Researcher: The target is a colicin D domain-containing protein from Mycobacterium persicum, possibly just one domain of it: MERKYYHAKDFGVTDSRGRAGFDAFDRAVKQVVNDPATMHIQGTYRGQPAIIDYNPKSGLCVIQTPDGRFISGWRLNYEQAAYVLNEGKLGGD

The starting design is a 93-residue minibinder: SIEEFFERAAEETKEFFLRSMDIDPDDPKDVEFFYQLFYAVARRRAKMLIRKELGIDPDEIGFNEEEIRLLKKVAKRYFKKLIKKAKEKKEAQ

Predicted starting complex, target first:
């Protein structure tokens, strides 16, 4: 969470960097992952196996390791979303 | 022909969106977002079909201005079909 906090605004989190902000970001990420509209795609991130959670209603994406550990997340542009939806890939491979 | 690739891509994208997307056809913001996503997905799909059948790397395929215009025309046509089906589903509820 902390290392990727520069993405938090995409998830609607505007708190200053700190415990409250990290907790809000964690909650927002979990909300995306658990949203019924979110697609859970087993694919690759930067050439490594990953679960790509893409919400087509918001455009938000969460990337997890195959065992469910948070890697990153942000709001995808349309080309990134097309790459994910057609090929299951993000971040280069 | 290039047009045949575009039509196949748009039709496959339409069928995928019908299966996977919950579009509110009465919400203009939803329709606008999903049109942009639809176009991006169909464009990427067309490149994948060309790669599959002609052996050309999708990342090296560029479409000229006439081909882009044609792709937009085809994508709009199939997206209108998608919205029509979304309206029919909503009315059948």
């Amino acid at each position: 969470m902390e290392r990727k906090y520069y993405h938090a605004k995409d998830f609607g989190v505007t708190d200053s960097r700190g415990r409250a902000g990290f907790d809000a970001f964690d909650r927002a990420v979990k909300q995306v992952v658990n949203d019924p509209a979110t697609m859970h795609i087993q694919g690759t991130y930067r050439g490594q196996p990953a679960i790509i959670d893409y919400n087509p209603k918001s455009g938000l994406c969460v990337i997890q390791t195959p065992d469910g550990r948070f890697i990153s997340g942000w709001r995808l542009n349309y080309e990134q979303a097309a790459y994910v939806l057609n090929e299951g890939k993000l971040g280069g491979d | 022909s290039i047009e045949e690739f575009f039509e196949r891509a748009a039709e496959e994208t339409k069928e995928f969106f019908l299966r996977s997307m919950d579009i509110d056809p009465d919400d203009p913001k939803d329709v606008e977002f999903f049109y942009q996503l639809f176009y991006a997905v169909a464009r990427r799909r067309a490149k994948m079909l060309i790669r599959k059948e002609l052996g050309i790397d999708p990342d090296e395929i560029g479409f000229n201005e006439e081909e882009i215009r044609l792709l937009k025309k085809v994508a709009k046509r199939y997206f209108k079909k998608l919205i029509k089906k979304a309206k029919e589903k909503k009315e059948a509820q």

Where do they meet?

Modeller: Every structure and binding outcome here is computed, not measured. The binder's second helix lies against a helical patch of the target comprising Y78, A81, A82, Y83, L85, N86 and E87. The site extends to target strand residues M39 and Y54 and loop residues P56 and K57.

Researcher: Binder F33 rests on target P56 and Y78, and binder L37 on target Y78 and L85. Is predicted binding worse or better with F33W/L37F?

Modeller: Far worse. No reliable pose emerges. The larger rings may crowd target Y78, but neither swap can be blamed alone.

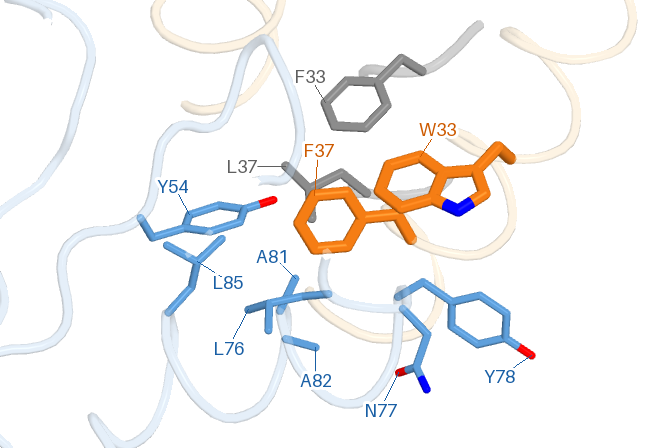
F33W/L37F near target Y54, Y78 and L85, with old side chains gray, new ones orange and target residues blue. Dashes in these pictures mark polar contacts in a single prediction; a bond that most other predictions lack is treated as absent in the text.

Researcher: Binder D30 forms a salt bridge with target K57, and binder M48 touches target N86 and E87. Is D30P/M48L bad news for binding?

Modeller: No, the prediction is good news, and this becomes the incumbent, our running best. L48 keeps methionine's partners, while P30 has no lasting contact and binder D22 loses its backbone hydrogen bond to target K57. The contacts don't explain the gain, though either swap might usefully reduce flexibility.

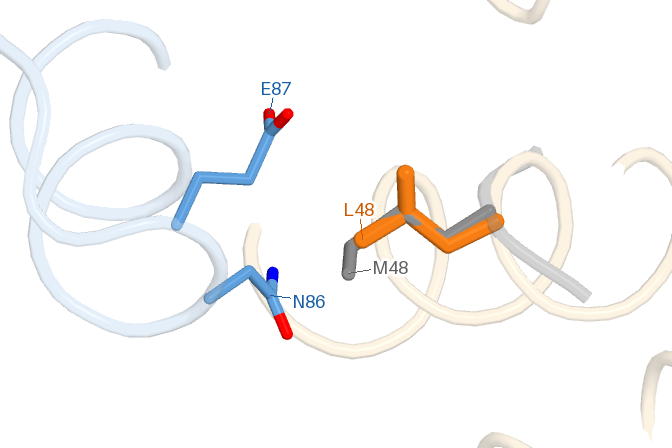
M48L beside target N86 and E87.

Researcher: Binder A40 touches target Y78, while binder R44 lies against target Y83 and N86 and pairs with E87. Does A40F/R44E leave predicted binding increased, decreased or unchanged?

Modeller: Decreased. F40 reaches target Y78 and E79, and binder D22 gains a salt bridge to target K57. E44 touches target A82 and N86, but its negative charge sits near E87, so repulsion may contribute.

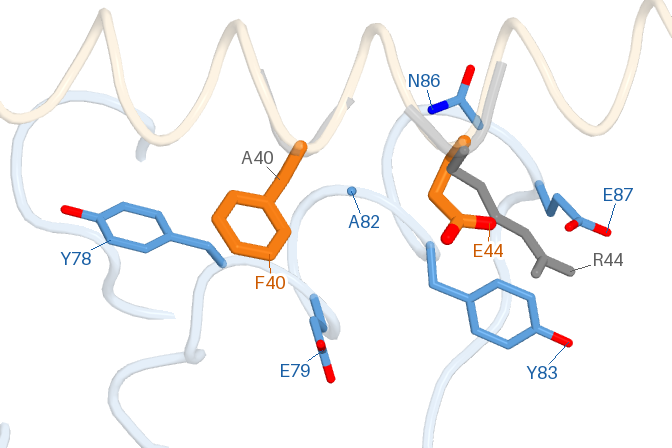
A40F/R44E with target Y78, E79, N86 and E87.

Researcher: Binder loop residue D22 only grazes target K57. How does D22N compare with the incumbent?

Modeller: It probably matches it, and is not kept. N22 has no stable contact, and binder L37 loses touch with target Y78. The charge at position 22 seems dispensable.

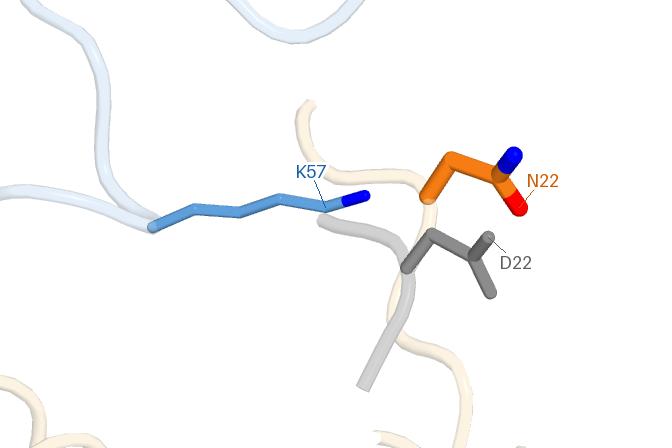
D22N near target K57.

Researcher: Binder F33, in helix 2, still rests on target P56 and Y78. Is modelled binding worse or better with F33H?

Modeller: Better, so F33H joins D30P/M48L in the incumbent. Histidine stays against target Y78 and hydrogen-bonds to both Y78 and the P56 backbone. Binder R45 also settles against target N86. A compact polar ring probably suits this spot because it satisfies groups that phenylalanine can only cover.

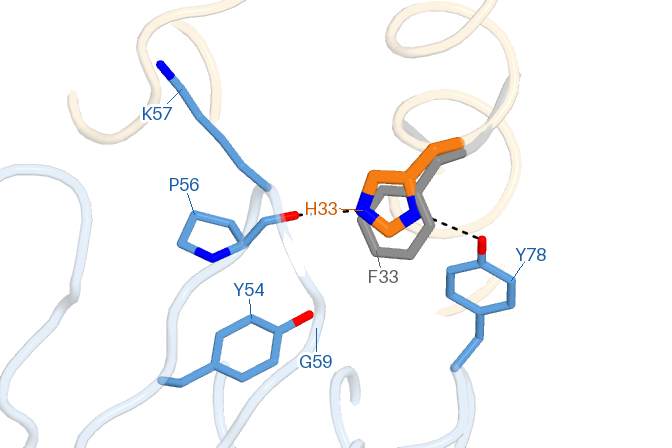
F33H among target P56, K57 and Y78.

Researcher: Binder F34 covers target P56 and K57, and binder Q36 touches target Y78. Is F34L/Q36W bad news?

Modeller: Yes, predicted binding is worse. W36 still meets target Y78, but L34 has no steady partner, and binder R45 loses its packing against target N86. Leucine may be too short to reach the target loop, though its effect isn't isolated.

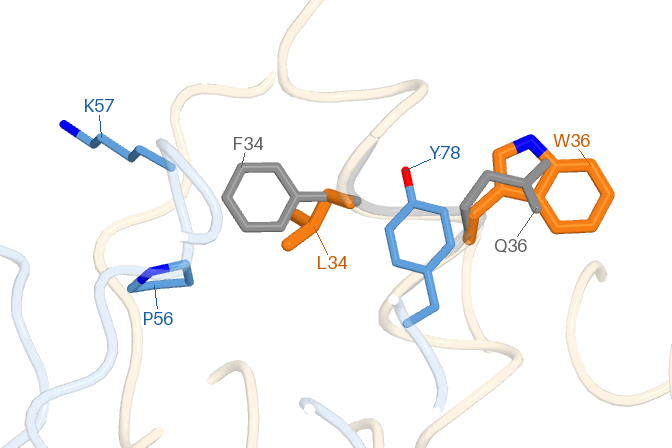
F34L/Q36W with target P56, K57 and Y78.

Researcher: Binder R45 leans on target N86 and hydrogen-bonds to it. Classify predicted binding with R45Y as increased, decreased or unchanged.

Modeller: Greatly decreased. The binder cannot be placed with confidence. A rigid aromatic ring plausibly fits poorly where a flexible, positively charged chain reaches target N86.

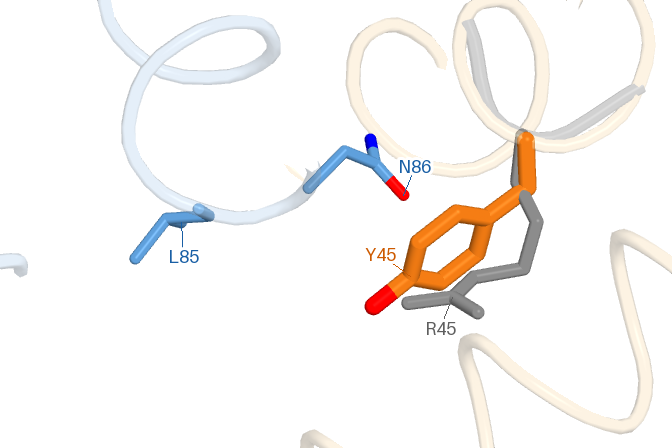
R45Y laid onto the earlier design's pose, beside target L85 and N86.

Researcher: Binder D22 skims target K57, while binder F34 sits against target P56 and K57. Evaluate D22Q/F34D against the incumbent.

Modeller: It probably underperforms. Q22 only brushes target P36, A37 and K57, D34 holds no contact, and binder R45 stops packing against target N86. As with leucine, losing the ring at position 34 is the likely cost, although both trials include another swap.

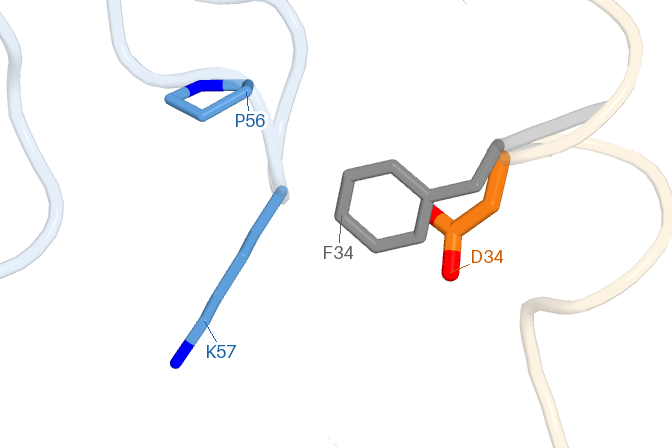
F34D near target P56 and K57.

Researcher: Binder loop residue M21 touches target M39 and P56, and binder R45 both packs and hydrogen-bonds with target N86. Is predicted binding worse or better with M21I/R45K?

Modeller: Neither; it is about the same, and the incumbent stays. I21 retains only target P56, and K45 only the hydrogen bond. Lysine, another flexible, positive donor, may preserve what matters there.

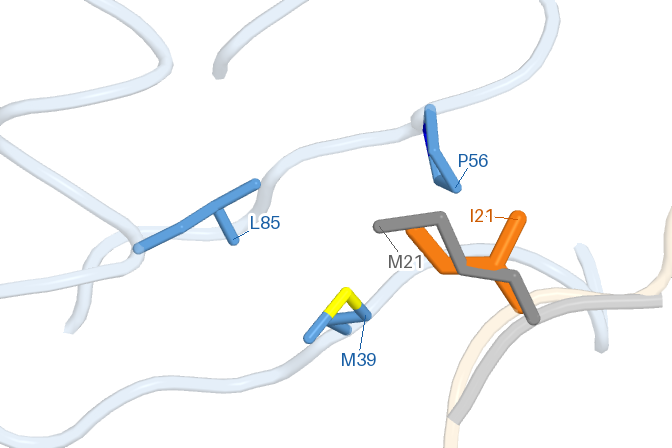
M21I with target M39, P56 and L85.

Researcher: Binder R44 contacts target Y83 and N86 and forms the salt bridge to E87. Is R44M bad news?

Modeller: No, the prediction is neither good nor bad, so arginine stays. Methionine loses the bridge but lies along target A82, Y83 and N86. Nonpolar packing can apparently stand in for the charge pair.

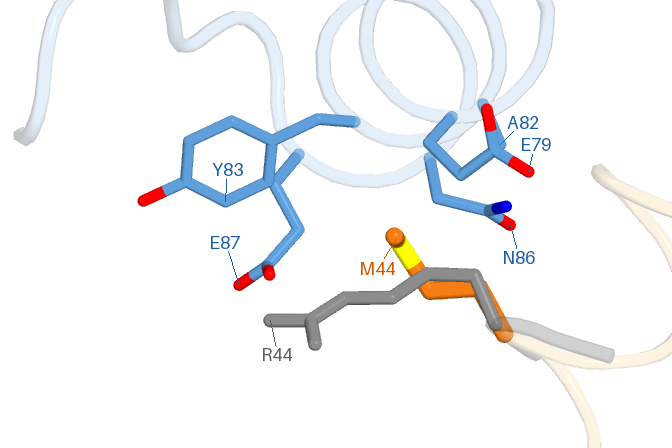
R44M beside target A82, Y83, N86 and E87.

Researcher: Binder F16, in helix 1, rests on target M39 and L85, and binder R44 meets target Y83, N86 and E87. Is expected binding increased, decreased or unchanged with F16W/R44E?

Modeller: Sharply decreased. W16 keeps only target L85, which binder V41 no longer touches. E44 again meets target A82 and N86, close to E87. Since methionine is tolerated, repulsion is a likelier cause than the missing bridge, and tryptophan's bulk may add to it.

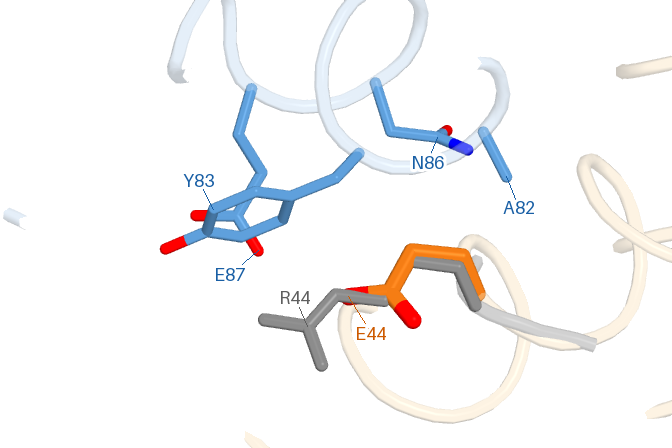
R44E beside target A82, Y83, N86 and E87.

Researcher: Binder D22 brushes target K57, and binder L48 lies against target N86 and E87. How does D22G/L48F fare against the incumbent?

Modeller: It probably underperforms by a wide margin. G22 still grazes target K57, but F48 has no lasting contact. The ring may not fit where leucine and methionine do, or glycine may loosen the binder's loop.

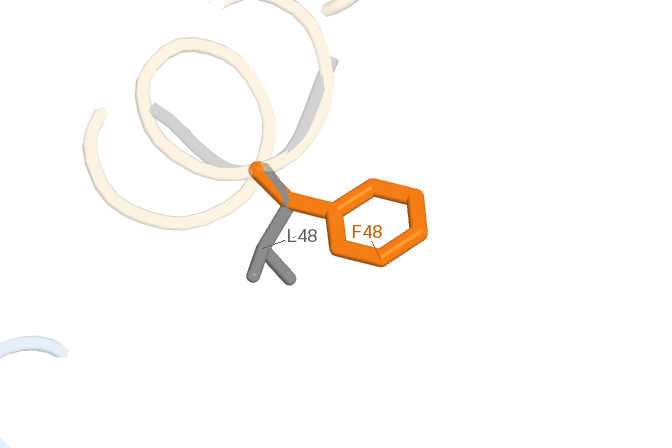
L48F, with the old binder laid onto the new pose.

Researcher: Binder H33 rests on target Y78 and hydrogen-bonds to it and to the P56 backbone. Is predicted binding worse or better with H33K?

Modeller: Far worse. Lysine still touches target Y78 but makes neither hydrogen bond. Histidine's geometry, beyond mere polarity, seems to matter.

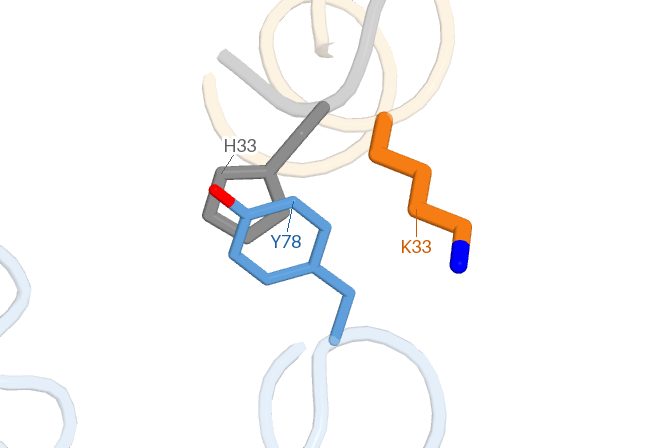
H33K near target Y78, with the old binder laid onto the new pose.

Researcher: Binder Q36 lies against target Y78. Is Q36R bad news?

Modeller: No, predicted binding is about level, and glutamine stays. Arginine keeps the same contact, perhaps because both offer the ring a stretch of carbon chain.

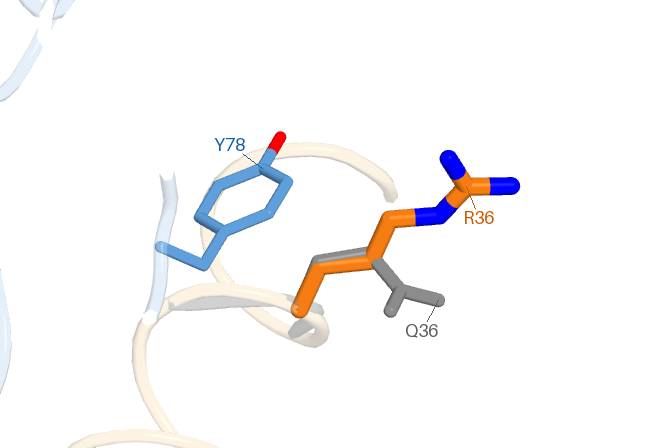
Q36R beside target Y78.

Researcher: Binder L37 touches target Y78, and binder R44 engages target Y83, N86 and E87. Classify modelled binding with L37Y/R44Y as increased, decreased or unchanged.

Modeller: Greatly decreased, with no trustworthy pose. Both trials placing a ring at binder position 37 end this way, which suggests limited room, but neither isolates that swap.

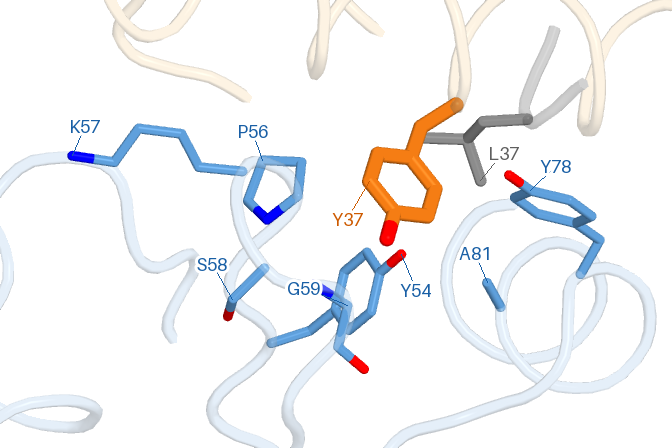
L37Y among target Y54, P56, Y78 and A81.

Researcher: Binder F16 covers target M39 and L85, while binder R44 spans target Y83, N86 and E87. Evaluate F16M/R44L against the incumbent.

Modeller: It probably matches it, and is not kept. M16 retains target L85, and L44 meets target A82, Y83 and N86. Binder S20 gains target M39 and binder M21 gains target L85, while binder R45 loses its packing on target N86. The gains and losses may cancel.

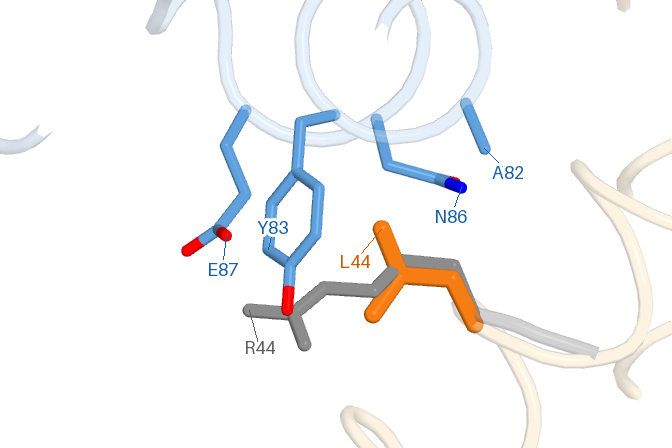
R44L beside target A82, Y83, N86 and E87.

Researcher: Which design is best overall?

Modeller: The one carrying D30P/F33H/M48L, which has a confidently modelled interface and is predicted to be far better than the start: SIEEFFERAAEETKEFFLRSMDIDPDDPKPVEHFYQLFYAVARRRAKLLIRKELGIDPDEIGFNEEEIRLLKKVAKRYFKKLIKKAKEKKEAQ

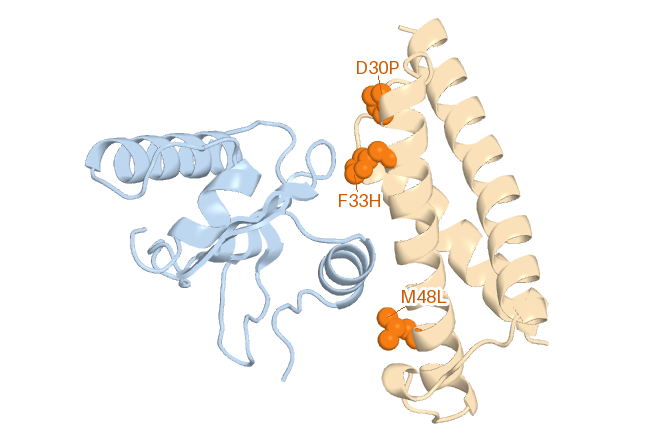
The final complex, with the target pale blue, the binder pale orange and the side chains changed by D30P/F33H/M48L as orange spheres.

Researcher: What does this target want from a binder?

Modeller: The predictions favor a helix with histidine at position 33, linking the target's P56 backbone to Y78. Around it, binder F34 covers the target loop, binder Q36, L37 and A40 gather on target Y78, and binder V41 meets target A82, L85 and N86. Hydrophobic side chains at binder positions 16 and 21 cover target M39, P56 and L85.

Near target N86 and E87, they favor arginine or an aliphatic chain at binder position 44, a flexible, positive hydrogen-bond donor at 45, and leucine at 48, whose benefit cannot be separated from that of proline at 30.

They argue most directly against lysine at 33 and tyrosine at 45. Paired swaps also caution against glutamate at 44, aromatic rings at 37 or 48, and removing the ring at 34.